# Fitting a minibinder to an ABC transporter domain

A tyrosine sits on a loop of our target, an ABC transporter domain-containing protein, offering a ring to pack against and a hydroxyl for hydrogen bonding. Around it lie greasy side chains, charges and exposed backbone.

Target: MSLLSVRGVVAGYGAATILNGVDIALNQGEIGVIVGPNGAGKSTTLKAIFGLLRVSAGTITFDGQDITNRPTESLSALRMAFVPQEHNVFKTLSVHENLEMGAYVRRDDVSALLDRVYEIFPPLKAKRSQPAGELSGGQRQMVAVGRALMIDPKLILLDEPTAGLSPLFMSEIFDRILAINATGVTVAMVEQNARQALGIAHKGFVLTGGRNRFTDTGAALLADPDVAKSFLGG

Starting minibinder: DESIDELAEKLEKLLEKVRDNEKAREYFSFATHDARVLIRAAKEADDDEELRKRYKRLLRLLIKYFEEILEEFEEEEEDEQ

In silico complex, binder last:
């Protein structure tokens, strides 16, 4: 049974329809990667899942519950976290304060979660008192992902977590996503750099024009000449 | 020393200002959701002194964050009018 199921989802902005019947399914513990050209509906799919965009047709289920058009505020309590591409850290707050803010829904002692986040991202512990805005772009992305981990998520949604990063930091972020997934966290991620992202994916979803074009394991998509020619660039 | 209710009211007023400014709505779209959840959680923390202390701290941090950034959007909007 899928942890996340997006079935025939139609959504858009005002009169402009962006998702034209998108299907996504992820089992618990999987890394799913959504790729495709600009305007294909990648980030829009994540926003629809997280309740930031009204769904006009189709159904989204998560952990056995219908979450279609559920208020975003309710999804953190279901242990779903979202890291948007931009404005994803509190730049004027310290690293430590950003992580503390991520735990706002929890009523228990979060010190163990904080320790776990610092173990996953050791550079953050060294800079824990520093304002997040003073960090490099790669380290700010570590803060953004670390903050999302503070709800102990079943599913983390990542919107282009490597956008604008150097190859070194891009590789580091992907390594941290693998480490997070190894603890049992399911990941749904949108990436522009499809080749590297599909390299860590259990499932890949290639979208075009708000519709599924190819769906297979990440390895199969990377090995497919039609996918490589059309969407991976080489 | 402000109460949770006083801090929540301050944050709610800041959320109203965000709603009324188009650039602020986009910038704070994710933080606005966090703020609403935090307000609800903080009001439900009546019986636990350590939890109340944590929620007061988080409310103050988020108020500061919104205030510091929102002032820039309000100044820009006034200049354009």
């Amino acid at each position: 049974m899928s942890l996340l199921s997006v079935r025939g989802v139609v959504a858009g902005y005002g009169a402009a329809t962006i998702l034209n019947g998108v299907d996504i399914a992820l089992n618990q513990g999987e890394i799913g990667v959504i790729v495709g050209p600009n305007g294909a509906g990648k980030s829009t799919t994540l926003k629809a899942i997280f309740g930031l965009l009204r769904v006009s047709a189709g159904t989204i289920t998560f952990d056995g519950q219908d979450i279609t058009n559920r208020p975003t505020e309710s999804l953190s309590a279901l242990r779903m976290a979202f890291v948007p591409q931009e404005h994803n850290v509190f730049k004027t707050l310290s690293v430590h304060e950003n992580l503390e803010m991520g735990a706002y829904v929890r009523r228990d002692d979060v010190s163990a979660l904080l320790d776990r986040v610092y173990e996953i991202f050791p550079p953050l512990k060294a800079k824990r008192s520093q304002p997040a805005g003073e960090l490099s772009g790669g380290q700010r992305q570590m803060v953004a992902v670390g903050r999302a981990l503070m709800i102990d998520p079943k599913l983390i949604l990542l919107d282009e977590p490597t956008a604008g990063l150097s190859p070194l930091f891009m590789s580091e972020i992907f390594d941290r996503i693998l480490a997070i997934n190894a603890t049992g966290v399911t990941v749904a991620m949108v990436e522009q750099n499809a080749r590297q992202a599909l390299g860590i994916a259990h499932k890949g979803f290639v979208l075009t024009g708000g519709r599924n074009r190819f769906t297979d394991t990440g390895a199969a998509l990377l090995a497919d000449p039609d996918v490589a020619k059309s969407f991976l660039g080489g | 020393d402000e109460s949770i209710d006083e801090l929540a009211e301050k944050l709610e007023k800041l959320l109203e200002k965000v709603r009324d400014n188009e650039k602020a709505r986009e910038y704070f779209s994710f933080a606005t959701h966090d703020a609403r959840v935090l307000i609800r959680a903080a009001k439900e923390a009546d019986d636990d002194e350590e939890l109340r202390k944590r929620y007061k701290r988080l409310l103050r941090l988020l108020i500061k964050y919104f205030e510091e950034i929102l002032e820039e959007f309000e100044e820009e909007e006034e200049d354009e009018q």

Every structure and outcome here is a computed prediction, with nothing measured in an assay.

That tyrosine is target Y104. The binder's second helix runs past it and target E73, P84 and R147, while the third covers target F90, L93 and M101. Each step mutates the parent, the best design so far.

## Step 1: L51→S + L62→F

Here's my read on L51→S + L62→F: probably a loss in predicted affinity. On helix 3, serine trades packing against target R107 for a backbone hydrogen bond, while phenylalanine keeps leucine's partners, target F90 and M101. Binder F30 loses target R147 and binder R54 loses target D108, suggesting a shifted fit. The parent stays.

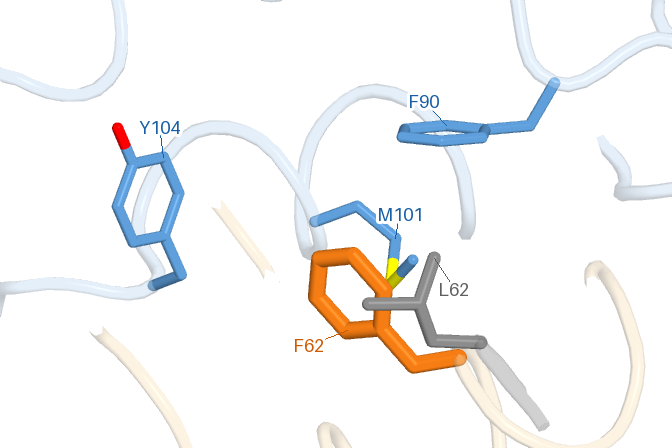
L62→F beside target F90, M101 and Y104, with the old side chain gray, the new one orange and target residues blue. Each close-up shows one of several predicted models, with close polar atoms joined by dashes; the text follows the consensus of the predictions, so the two can differ.

## Step 2: A41→K + E44→Y + R54→Q + Y65→K

The takeaway for these four mutations: predicted binding deteriorates sharply. The variant cannot be placed reliably. In the parent, R54 hydrogen-bonds to the target backbone at R106 and D108, and Y65 rests on target F90, so disturbing either could contribute.

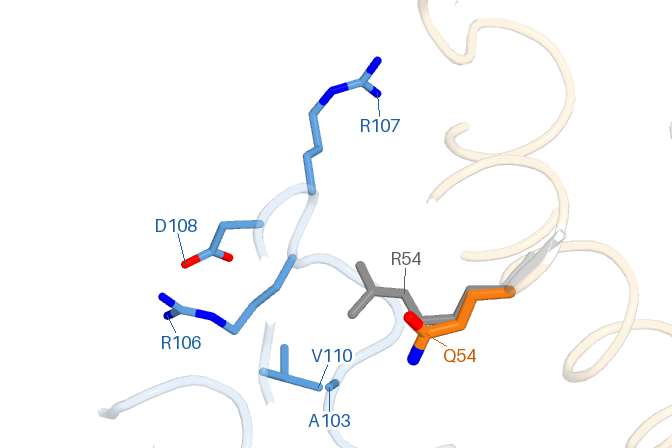
R54→Q, overlaid on the parent's pose, near target R106, R107 and D108.

## Step 3: E44→D + R54→I + L58→I + L61→R

With this set, the modelled interaction is badly undermined, and no trustworthy pose emerges. Isoleucine cannot make binder R54's side-chain hydrogen bonds, and L61→R puts a charge where leucine meets target L93 and M101. Both are plausible costs.

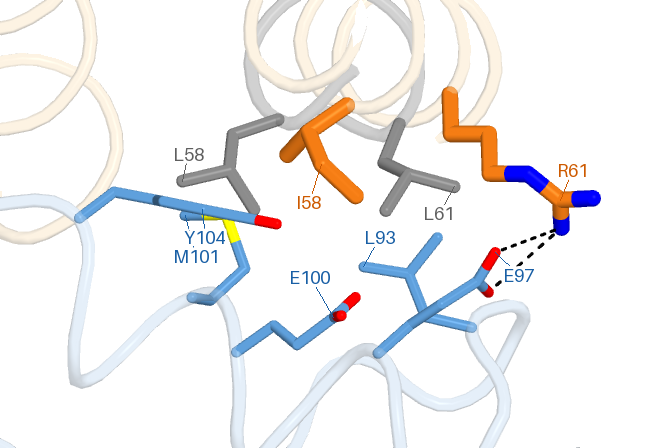
L61→R and L58→I among target L93, E97, M101 and Y104.

## Step 4: Y27→S + L61→H

Introducing Y27→S + L61→H greatly lowers predicted affinity. Serine, on helix 2, still touches target H87 but offers less surface. Histidine keeps target L93 and E97 and loses M101, perhaps because a polar ring suits that greasy spot poorly.

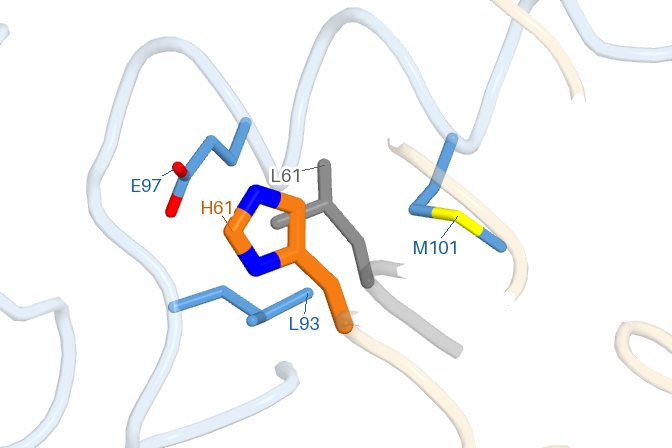
L61→H with target L93, E97 and M101.

## Step 5: F30→V + D34→N + R36→Y + R40→Y

Against this target, these helix 2 mutations compute as strongly unfavorable. Binder position 34 gives up its salt bridge to target R147 and its hydrogen bond to Y104, and position 36 loses its bridge to target E73. Neither new tyrosine finds a steady partner, so the lost charge pairing probably goes uncompensated.

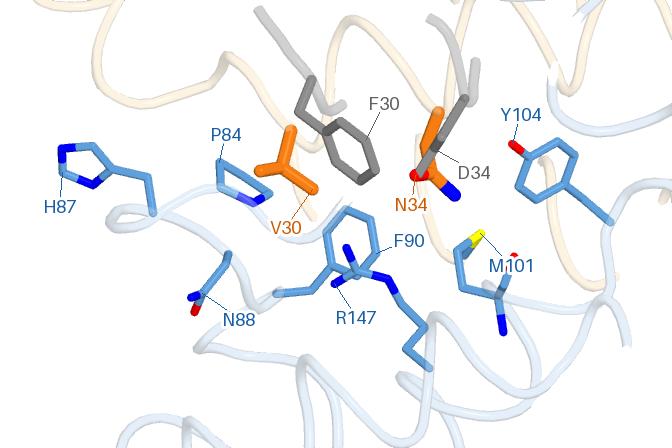
F30→V and D34→N near target P84, F90, Y104 and R147.

## Step 6: A31→N + R36→K + R54→M + L62→V

My read on this combination: predicted affinity falls. Asparagine gains hydrogen bonds to the target backbone at H87 and V89, but methionine holds nothing steadily and lysine only grazes target E73. Although valine keeps leucine's partners, the losses seem to outweigh the gains.

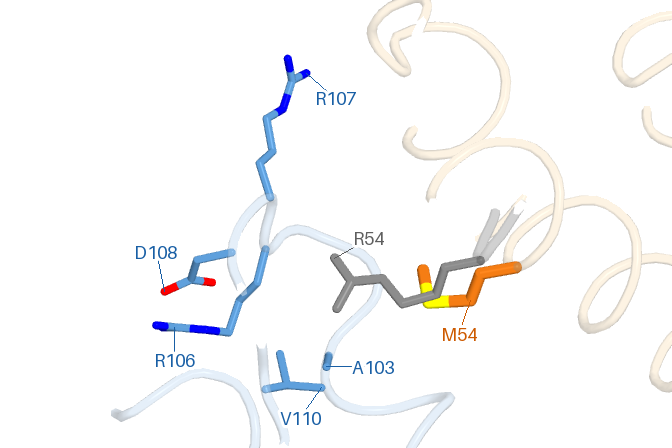
R54→M beside target R106, R107 and D108.

## Step 7: H33→N + L61→K

The upshot of H33→N + L61→K: modelled binding weakens. Asparagine shifts from target T72 to E73, and lysine forms a salt bridge with target E97 but leaves M101. Binder L51 and R54 also lose their contacts with the target's R106–D108 loop, which may cost more than the bridge earns.

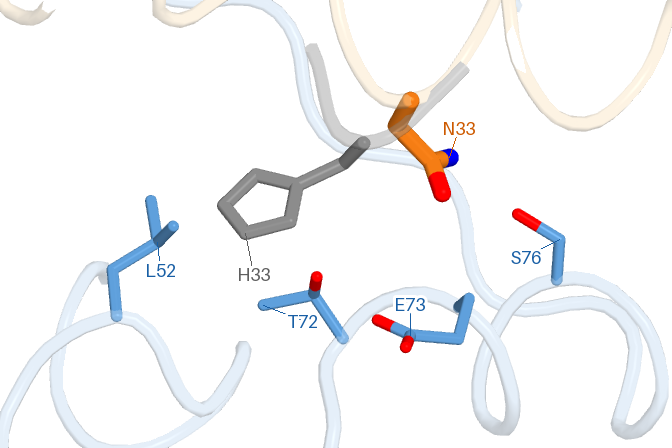
H33→N with target L52, T72 and E73.

## Step 8: R36→I + L61→I

Due to R36→I + L61→I, the predicted interaction is severely undermined. The salt bridge to target E73 disappears, and binder I61 misses target E97. Hydrogen bonds to target T92 and D108 go too, hinting that isoleucine's different branching unsettles helix 3, though either mutation could be responsible.

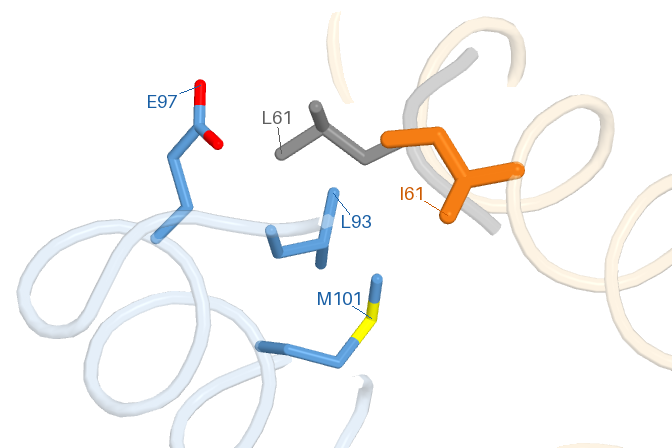
L61→I against target L93, E97 and M101.

## Step 9: E44→R + R54→D

Putting E44→R + R54→D into the binder lowers its expected affinity. Neither new side chain keeps a steady contact. Binder E44 only brushes target R107 to begin with, so the likelier cause is aspartate, too short and wrongly charged to replace arginine's backbone hydrogen bonds.

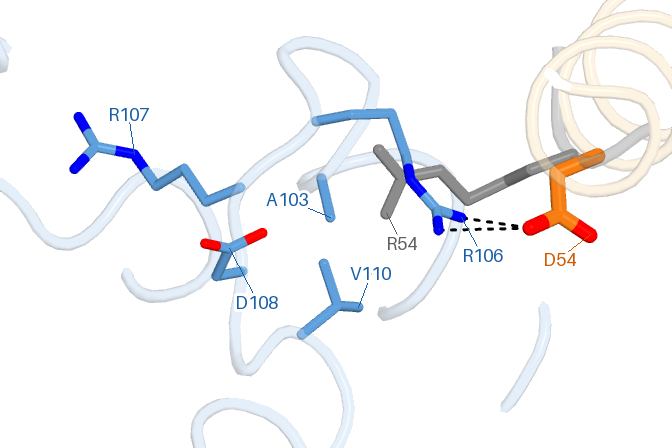
R54→D facing target R106, R107 and D108.

## Step 10: E44→Y + Y55→W

For E44→Y + Y55→W, the prediction is unfavorable. Binder position 44 remains peripheral. On helix 3, Y55 hydrogen-bonds to the target backbone at Y104 and R106, whereas tryptophan merely skims that loop, plausibly for want of the hydroxyl. The starting design is still the parent.

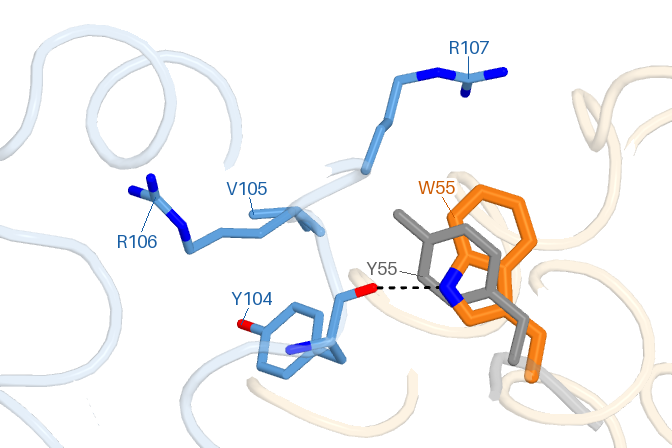
Y55→W alongside target Y104, V105, R106 and R107.

## Step 11: F30→H + D34→Y

Here's my read on F30→H + D34→Y: probably a large gain in predicted affinity. Tyrosine replaces aspartate's salt bridge to target R147 with a hydrogen bond, and lies against target F90, M101, Y104 and R147. Histidine keeps target P84 but lets go of R147, while binder A31 settles onto target F90.

A ring that fills a hydrophobic hollow while still satisfying the arginine is an appealing explanation, although neither mutation is tested alone. Both pass into the new parent.

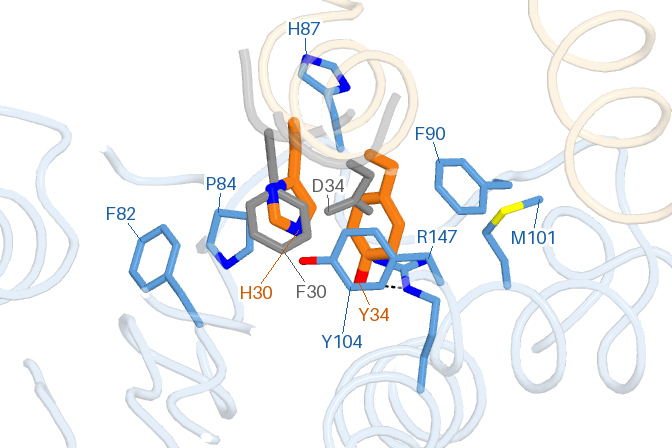
D34→Y and F30→H among target P84, F90, M101, Y104 and R147.

## Step 12: L38→R + R54→K + R57→E + I69→F

The takeaway for this group: predicted binding deteriorates steeply. With no dependable pose, only the parent offers clues. R57→E turns a salt-bridge partner of target E100 into a like charge, and L38→R puts a charge where leucine leans on target Y104. Either could hurt.

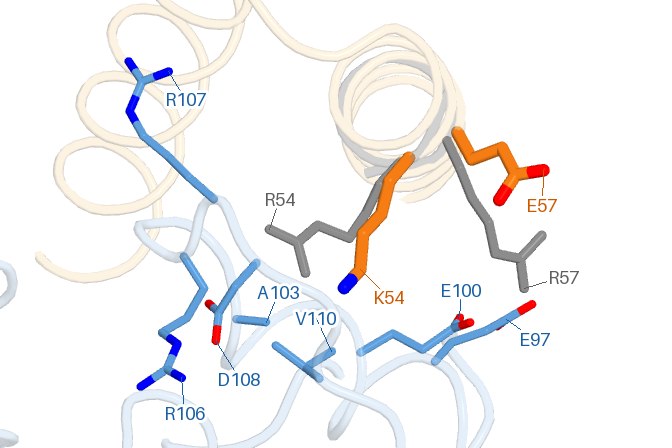
R54→K and R57→E, overlaid on the parent's pose, near target E97, E100, R106 and D108.

## Step 13: Y34→L + R54→I

With Y34→L + R54→I, the modelled interaction is heavily undermined, and the binder's placement becomes uncertain. Leucine lacks the hydroxyl to bond with target R147, and isoleucine's side chain cannot bond to the loop backbone, so two anchors probably go at once.

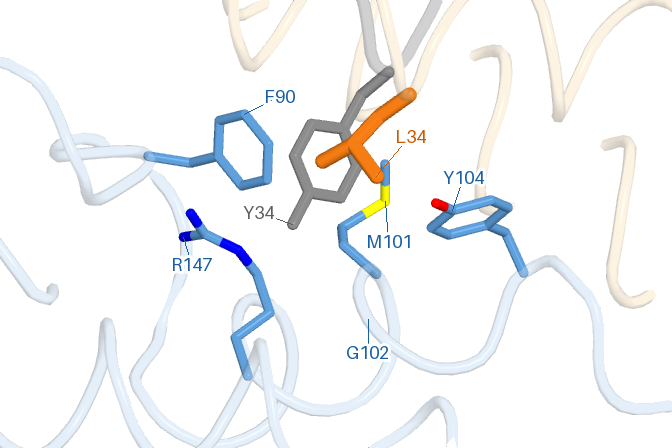
Y34→L with target F90, M101, Y104 and R147.

## Step 14: E9→D + V37→G + D46→A + Y65→H

Introducing these mutations raises predicted affinity. Histidine preserves the packing on target F90 and swaps contact with L93 for a hydrogen bond to T92. Glycine mostly withdraws from target E73 and Y104, and binder positions 9 and 46 have no steady contacts before or after. Elsewhere, binder Y55 gains packing on target Y104, and binder H33 trades target F50 and Y104 for L52.

The new hydrogen bond may help, but its share cannot be separated out. All four mutations carry forward.

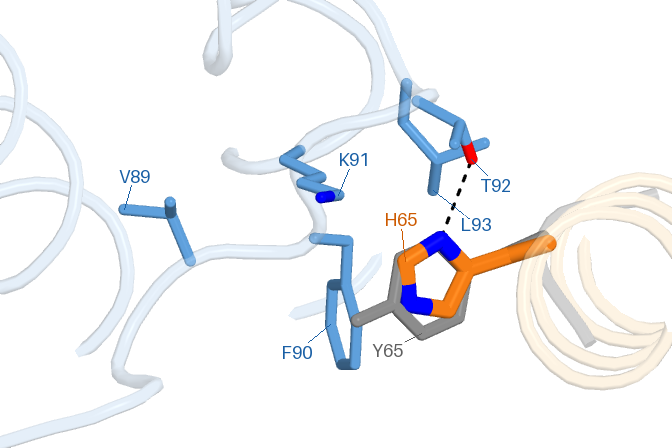
Y65→H beside target F90, T92 and L93.

## Step 15: H30→W + Y34→W + R54→D + R57→S

For this set, the computed verdict is strongly unfavorable. The tryptophans touch more of the target, adding F50, L52, F82 and G102, but the hydrogen bond to R147 vanishes. Binder positions 54 and 57 release the target loop and E100. Extra bulk apparently cannot replace those polar links, and the parent stays.

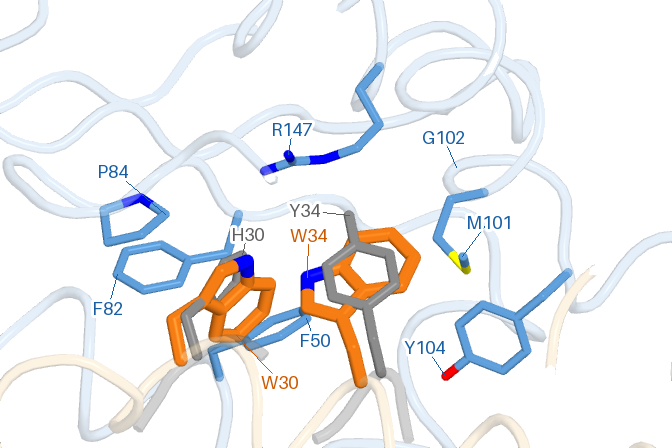
Y34→W and H30→W among target F50, F82, P84, Y104 and R147.

## The best design

The step 14 design is the best overall, predicted to bind far better than the start. It carries E9→D + F30→H + D34→Y + V37→G + D46→A + Y65→H.

Final sequence: DESIDELADKLEKLLEKVRDNEKAREYFSHATHYARGLIRAAKEAADDEELRKRYKRLLRLLIKHFEEILEEFEEEEEDEQ

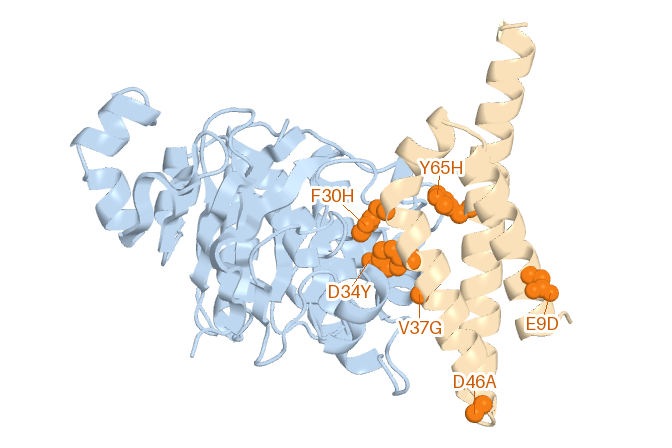
The final complex, with the target pale blue, the binder pale orange and side chains that differ from the start as orange spheres.

## What this target wants

Because mutations always arrive in groups here, preferences at single positions are inferences. On binder helix 2, the predictions favor tyrosine at 34, paired with histidine at 30. The tyrosine packs among target F90, M101 and Y104 while hydrogen-bonding to R147.

On helix 3, they favor leucines at 58, 61 and 62 over the target's hydrophobic patch, with polar partners around them: binder R54 and Y55 for the loop backbone, binder R57 for target E100, and binder H65 for target F90 and T92.

They disfavor designs that replace binder R54 or L61, reverse the charge facing target E100, or trade a hydrogen-bonding tyrosine for a bulkier tryptophan.